# Side-chain choices for a minibinder against an HxlR-family regulator

A helical phenylalanine sits at the heart of this site on an HxlR-family transcriptional regulator from Phyllobacteriaceae, within a hydrophobic surface edged by charged residues. Every structure and every effect on binding described here is computed rather than measured.

The target sequence: MKNPNLMKNQDNGTAGEDACDGEQPYLPFIEAMRPLTGKWKIEIMWALAHKTHRFGELRRALPGITQHMLAQQLRDLETDGLVKRTAHAVVPPRVEYEATEAAYGLKPVFKAFIAWSEQYGPIARRQKAWEEKTMPESWQAAPPA

The starting 79-residue minibinder: SELAELISKYNDLIKEVLEEAEETEDPEDKLFYLKLARVLMIIVKKLGGKGSPEDIKEMKFSLDILRKIFELYVALDKN

A model of the two together, with the target as the first chain:
Amino acid sequence: MKNPNLMKNQDNGTAGEDACDGEQPYLPFIEAMRPLTGKWKIEIMWALAHKTHRFGELRRALPGITQHMLAQQLRDLETDGLVKRTAHAVVPPRVEYEATEAAYGLKPVFKAFIAWSEQYGPIARRQKAWEEKTMPESWQAAPPA
Amino acid sequence: SELAELISKYNDLIKEVLEEAEETEDPEDKLFYLKLARVLMIIVKKLGGKGSPEDIKEMKFSLDILRKIFELYVALDKN
């Protein structure tokens, strides 16, 4: 549970709404986003979104990944519920990996998160105040300068 | 410079996102991409001016998360 990248002494008290020392309201969100952070996780999920893979097939699909790194990332993704590992009872054992329904359930979550961030997030709130004060519109697909 | 490279990476992602928005026919997916591009542009505008160490750290963290969200969204959409 303890978030190694995020937290130091933060506790995981009750459900968070009422945590007096919870002055970092984004910690539960960052923890929820942990499955998407880190090297190779997107690439692995990309491959598994298309088809079931055996370990060797995945490794060949991801040039440059080491066996140790792939095993660690698959374990993390399985722990987080985004990958399912199936070990078939045959000789030699055949192990396959696939994206779970939880992985596909991330699409509406991403839609909601980006919409919220655009409309209500701290950065977006400052941008809207700036736009209302200084800039006309013409932001339709604003090109990079 | 480190800031200039980071801003370049943001601009690359913005371009990729806008290209996907243009190619996508589903209005809800298109709207997702347009809003994602706007969030990225706001981060560059707000944090990209000074280049303080804290701003650079925040920009790197945000870029990593938002690129992963974008790439996984595209992969899930195609399946």
């Amino acid at each position: 549970m303890k978030n190694p990248n995020l937290m130091k002494n933060q506790d995981n008290g009750t459900a968070g709404e009422d945590a007096c020392d919870g002055e970092q309201p984004y910690l539960p969100f960052i923890e929820a986003m942990r499955p998407l952070t880190g090297k190779w996780k997107i690439e692995i999920m990309w491959a598994l979104a298309h088809k079931t893979h055996r370990f060797g097939e995945l490794r060949r699909a991801l040039p440059g990944i080491t066996q140790h790194m792939l095993a660690q990332q698959l374990r993390d993704l399985e722990t987080d519920g985004l990958v399912k590992r199936t070990a078939h009872a045959v000789v030699p054992p055949r192990v396959e990996y696939e994206a779970t329904e939880a992985a596909y359930g991330l699409k509406p979550v991403f839609k909601a998160f980006i919409a919220w961030s655009e409309q209500y997030g701290p950065i977006a709130r400052r941008q809207k105040a700036w736009e209302e004060k200084t800039m006309p519109e013409s932001w339709q697909a604003a090109p990079p300068a | 410079s480190e800031l200039a490279e980071l801003i370049s990476k943001y601009n690359d992602l913005i371009k990729e996102v806008l290209e996907e928005a243009e190619e996508t026919e589903d209005p809800e997916d298109k709207l997702f991409y347009l809003k994602l591009a706007r969030v990225l542009m706001i981060i560059v505008k707000k944090l990209g001016g000074k280049g303080s160490p804290e701003d650079i750290k925040e920009m790197k963290f945000s870029l990593d998360i938002l690129r992963k969200i974008f790439e996984l969204y595209v992969a899930l959409d195609k399946n």

That phenylalanine is target F110, and binder F32, I69, L72 and Y73 gather around it. The binder's helix 2 runs from target K107 to Q127, while its helix 3 also reaches the stretch around target I42 and W46. Each design is compared with its parent, the best design so far.

## 1. L76->Y

L76->Y makes a far poorer predicted binder. The leucine, near the end of helix 3, lies against target A103, Y104 and K107. With tyrosine there is no reliable model of the complex, possibly because the long, rigid ring does not fit.

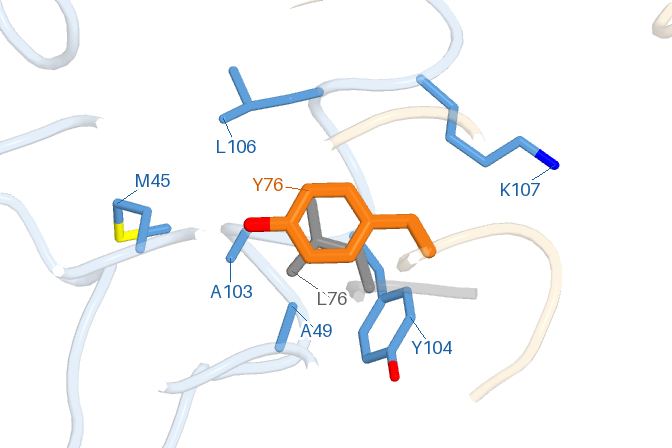
Binder L76->Y, with the old side chain in gray, the new one in orange, and target residues including A103, Y104 and K107 in blue. Here and below, any dashes link polar atoms that lie close in one sampled model; the discussion ignores those that don't recur across predictions.

## 2. A75->V

A75->V is predicted to be neutral and is not kept. Alanine on helix 3 touches target W46. Valine also reaches target A49 and H50, but binder N79 loses H50, so gain and loss may cancel.

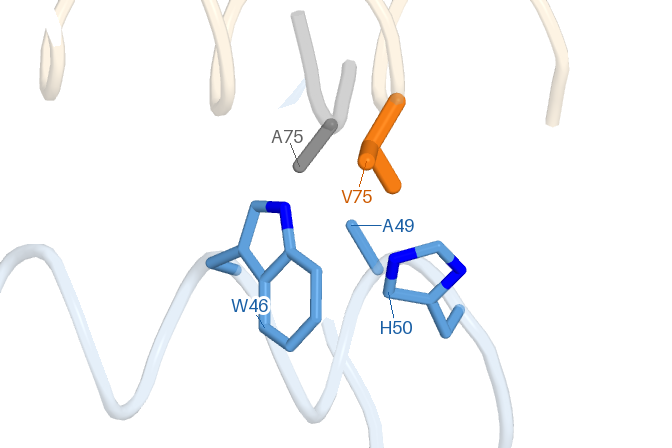
Binder A75->V beside target W46, A49 and H50.

## 3. R38->V and D64->T

Together, R38->V and D64->T are expected to hurt. On helix 2, R38 forms a salt bridge with target E118, whereas D64 on helix 3 has no steady partner. The variant cannot be placed with confidence. Losing the bridge is the likelier cause, though the mutations are not separated.

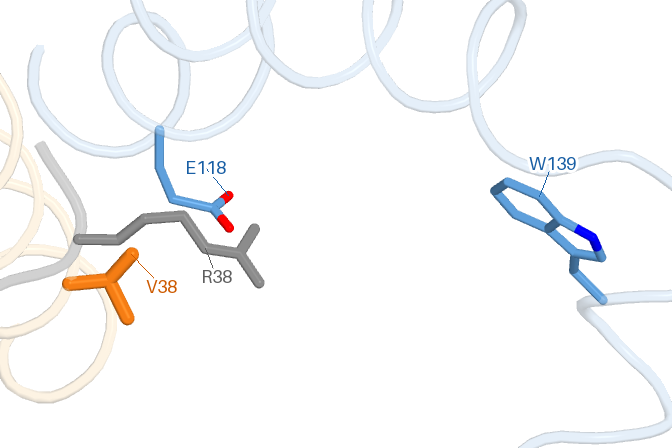
Binder R38->V with target E118 and W139.

## 4. I69->T

With I69->T, predicted binding is weaker. This helix 3 isoleucine rests on target M33, F110 and F113, and the threonine variant finds no convincing pose. A shorter side chain bearing a hydroxyl probably suits such oily neighbours poorly.

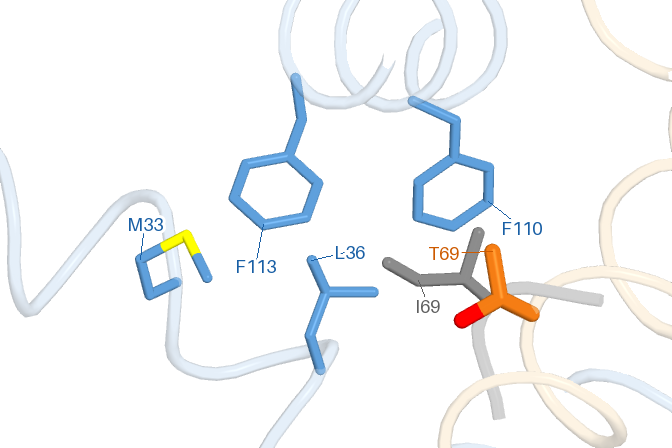
Binder I69->T among target M33, L36, F110 and F113.

## 5. L18->D and I69->V

The design with L18->D and I69->V is inferior by the score, and its placement is uncertain. Valine offers target M33, F110 and F113 less surface than isoleucine does. Binder L18 has no steady target contact, but aspartate could destabilize helix 1, so either mutation may be responsible.

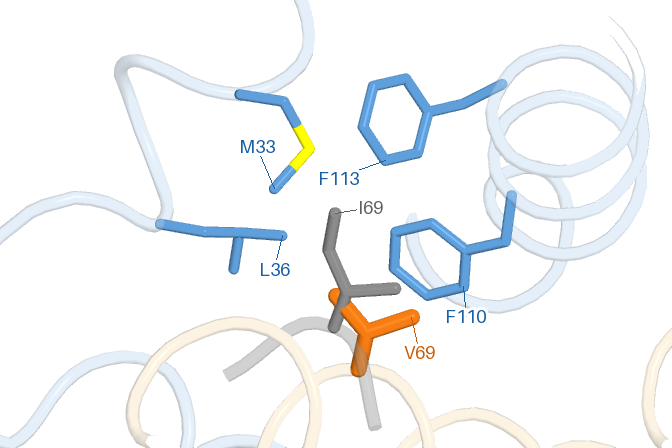
Binder I69->V facing target M33, L36, F110 and F113.

## 6. L36->G and V74->R

L36->G with V74->R leaves predicted binding about the same, and the parent stays. Binder L36 on helix 2 leans on target I114, which glycine only grazes. Position 74 on helix 3 has no steady partner either way. Binder N79 also loses target A49 and H50, suggesting that these contacts contribute little.

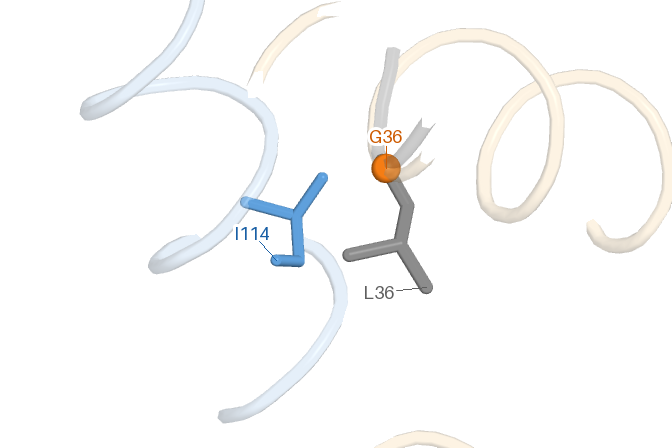
Binder L36->G next to target I114.

## 7. K46->V

K46->V gives a far better predicted binder, which becomes the parent. The lysine on helix 2 lies against target I123 and R126, while valine meets R126 and Q127. Removing a positive charge beside an arginine plausibly relieves repulsion while preserving packing. On helix 3, binder K68 also gains target E43, and binder L72 gains target W46.

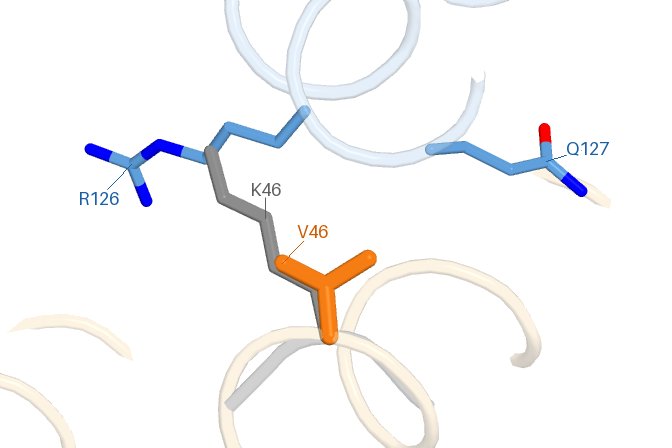
Binder K46->V near target R126 and Q127, with the old binder laid onto the new pose.

## 8. F32->I and I69->R

Combining F32->I and I69->R is predicted to be strongly deleterious. In the parent, F32 on helix 2 covers target F110, K111 and I114, and binder I69 also meets F110. No dependable pose remains. Losing the ring and pushing a charge into the hydrophobic centre could each explain this.

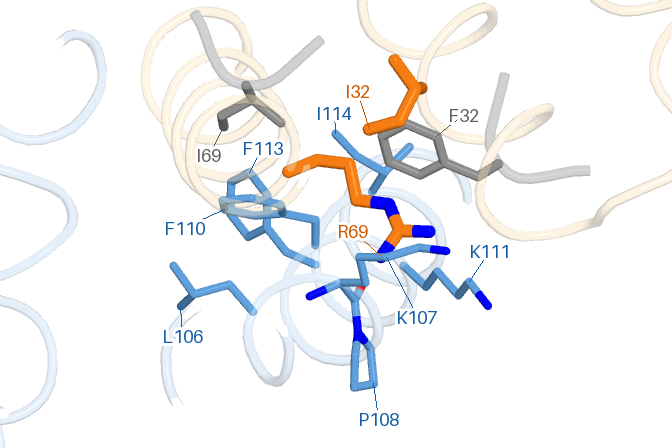
Binder F32->I and I69->R around target F110, K111, F113 and I114, with the variant laid onto the parent's pose.

## 9. V39->I and L76->M

Predicted binding is much weaker with V39->I and L76->M. On helix 2, isoleucine keeps valine's contact with target E118 and adds I114, S117 and I123. Methionine keeps target Y104 and K107 but trades A49 for L106 and F110. The broader contacts do not explain the loss, although crowding is possible.

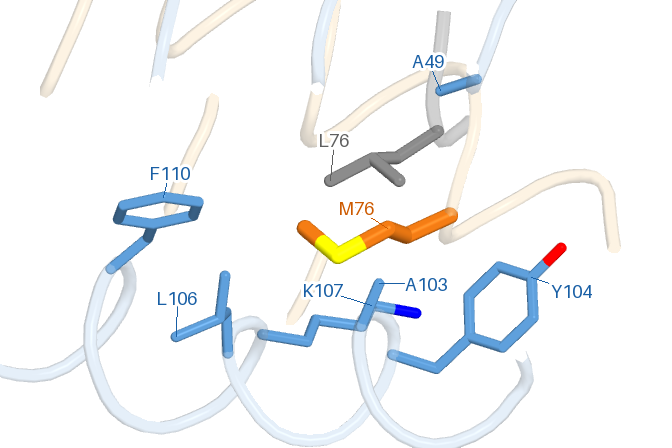
Binder L76->M with target A49, Y104, L106, K107 and F110.

## 10. I69->L and N79->S

I69->L plus N79->S produces a far poorer predicted binder. Leucine extends from target F110 to F113 and I114. At the binder's C-terminus, serine gives up target A49 and H50 for a hydrogen bond to Y104. Target W46 meanwhile passes from binder L72 to A75. Nothing here clearly accounts for so large a drop.

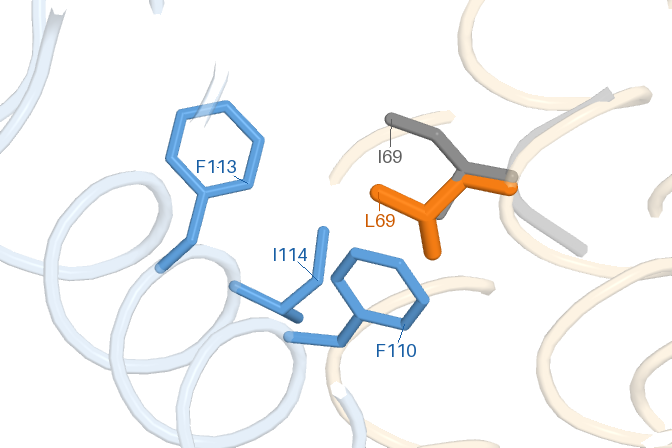
Binder I69->L against target F110, F113 and I114.

## 11. D29->A

D29->A is expected to hurt. The aspartate on helix 2 forms salt bridges with target K107 and K111, and alanine holds neither. Binder L76 gains target A103, but binder Y73 and L72 lose target K111 and W46, respectively. The negative charge appears to help seat this end of the helix.

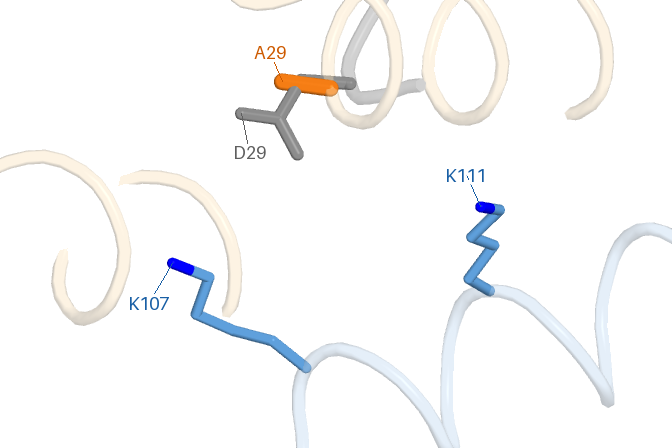
Binder D29->A opposite target K107 and K111.

## 12. V39->I and I42->G

Pairing V39->I with I42->G on helix 2 is inferior by the score. Binder I39 adds target I114 and S117, but glycine scarcely reaches target I123, where binder I42 covers both I123 and Q127. Binder R38 also packs less against target E118. Lost packing and a more flexible helix are plausible causes, though V39->I, shared with design 9, may contribute.

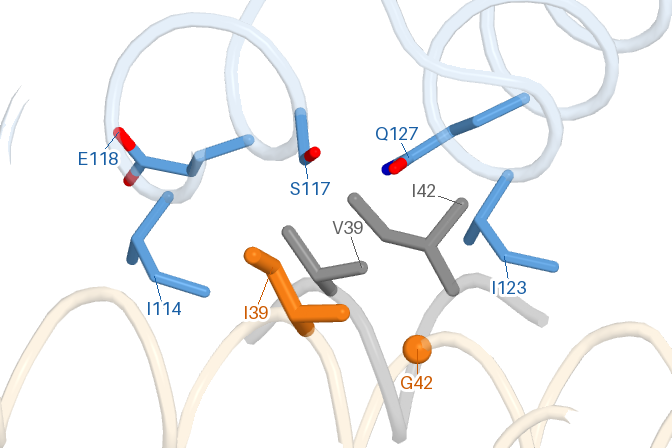
Binder V39->I and I42->G along target I114, S117, E118, I123 and Q127.

## 13. R38->H

R38->H is predicted to be deleterious. Histidine still touches target E118, but a hydrogen bond replaces the salt bridge. Elsewhere, contacts with target S117 and Y104 are gained and others with E43 and W46 lost. As in design 3, E118 seems to prefer a long, positively charged partner.

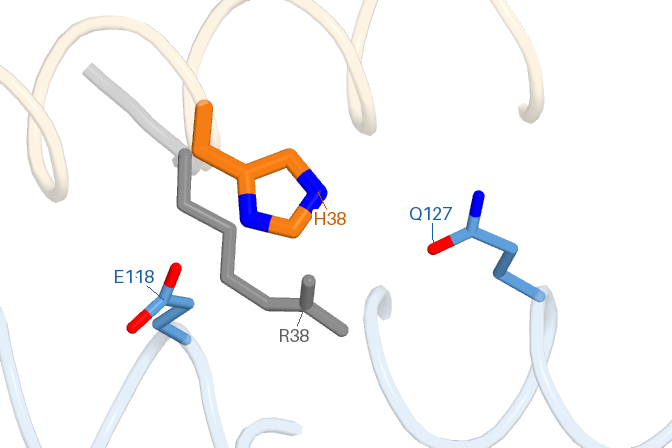
Binder R38->H with target E118 and Q127.

## 14. L47->W and Y73->E

With L47->W and Y73->E, predicted binding is far weaker, and the binder's position becomes uncertain. In the parent, L47 on helix 2 touches target R126, and Y73 on helix 3 spans target K107, F110 and K111. Glutamate might suit the lysines but cannot replace an aromatic face. The bulky tryptophan may also interfere.

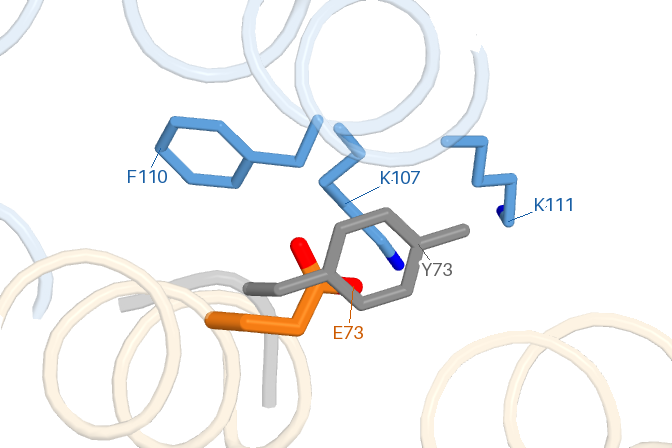
Binder Y73->E beside target K107, F110 and K111.

## 15. K50->S and I65->F

K50->S and I65->F together are predicted to be beneficial, and both pass into the new parent. Position 50 on helix 2 has no steady target contact before or after. On helix 3, I65 has none either, but phenylalanine reaches target I42 and F113. Binder L47 also gains target I123. The ring's added hydrophobic cover is the likelier explanation, although it is not tested alone.

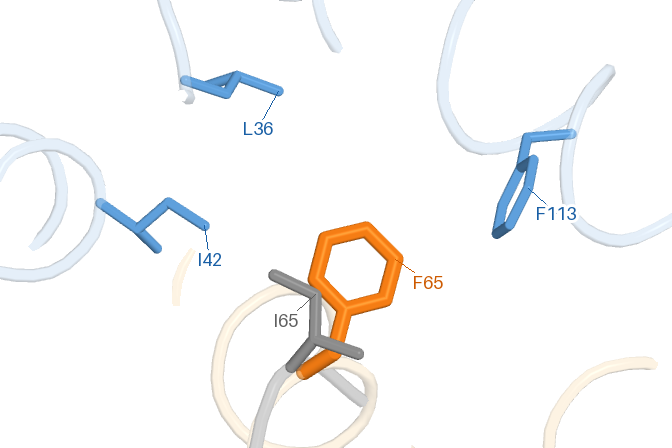
Binder I65->F among target L36, I42 and F113.

## 16. E28->Q and N79->F

E28->Q with N79->F makes a poorer predicted binder. On helix 2, the salt bridge from E28 to target K111 dwindles to a glancing contact. The terminal phenylalanine settles against target A49 and H50, which asparagine only brushes in this parent. That packing may be too little to repay the lost charge.

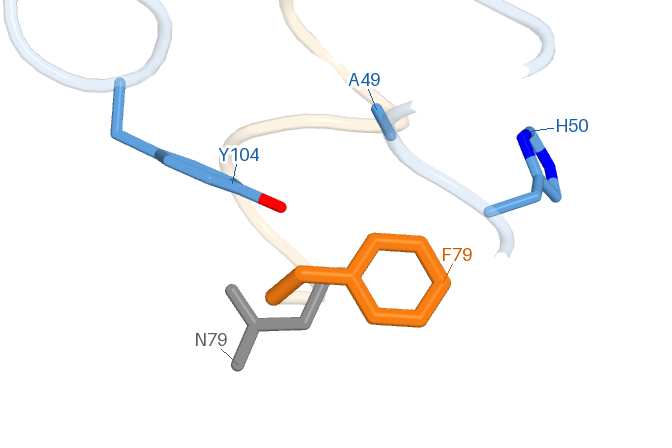
Binder N79->F near target A49, H50 and Y104.

## 17. L76->D

L76->D is expected to hurt badly. Leucine nestles against target A103, Y104 and K107, and the aspartate variant yields no trustworthy complex. Burying a carboxylate is probably costly even near a lysine. Taken with design 1, this suggests that both shape and hydrophobicity matter here.

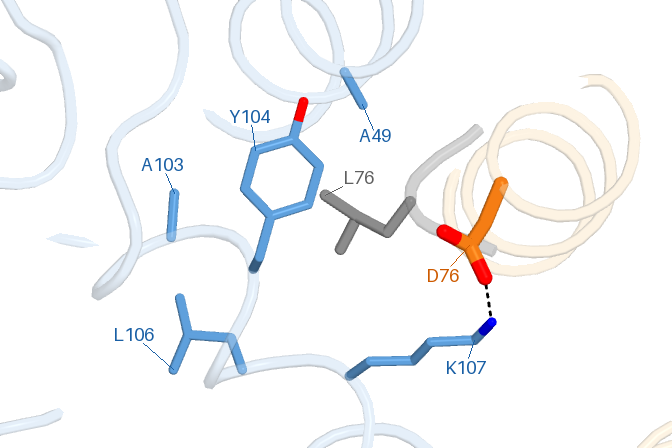
Binder L76->D with target A103, Y104, L106 and K107.

## 18. E71->N and D77->S

Predicted binding is stronger with E71->N and D77->S, and both are carried forward. On helix 3, position 71 only skims target W46 either way, while serine replaces the salt bridge to target K107 with a hydrogen bond. These contacts do not explain the gain, and neither mutation can be credited alone.

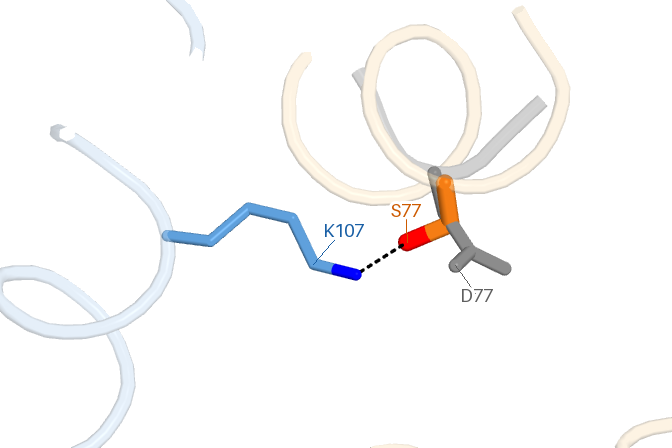
Binder D77->S next to target K107.

## 19. K35->F and K68->M

The design carrying K35->F and K68->M is far inferior by the score. On helix 2, K35 touches target A115 and bridges to E118. On helix 3, K68 lies along target I42 and bridges to E43. Neither replacement can pair with a glutamate, which may be why no reliable pose emerges.

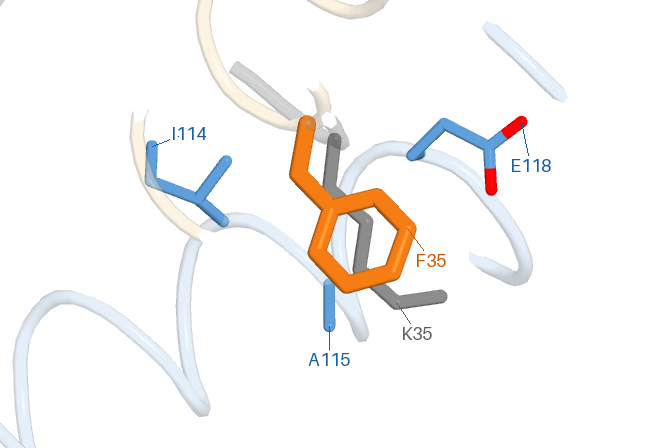
Binder K35->F beside target I114, A115 and E118.

## What this target wants from a binder

The best overall is design 18, a far better predicted binder than the start. It carries K46->V, K50->S, I65->F, E71->N and D77->S.

Its sequence: SELAELISKYNDLIKEVLEEAEETEDPEDKLFYLKLARVLMIIVKVLGGSGSPEDIKEMKFSLDFLRKIFNLYVALSKN

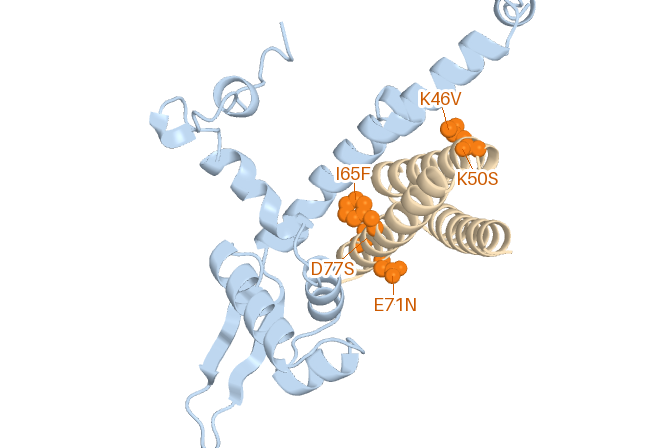
The final complex, with the target in pale blue, the binder in pale orange, and side chains that differ from the start as orange spheres.

The predictions favor a closely fitted hydrophobic centre: aromatic binder F32 and Y73 and aliphatic I69 and L72 around target F110, with binder F65 extending to target I42 and F113. They also favor binder L76 against target Y104 and K107. Every design that replaces I69 or L76 fares worse, although the conservative replacements all come with a second mutation.

Around that centre, they favor complementary charge, with acidic binder E28 and D29 facing target K111 and K107, basic binder K35 and R38 facing target E118, and binder K68 facing target E43. Binder position 77 can do without its salt bridge, at least alongside E71->N. Near target R126, valine is strongly preferred to lysine at binder position 46, the only gain traced to a single mutation.

The changes to avoid, by these predictions, are polar or charged side chains in the centre, a bulky ring at binder position 76, and loss of charge at positions 29 and 38. Extra contacts alone are a poor guide, since several designs touch more of the target and are still poorer predicted binders.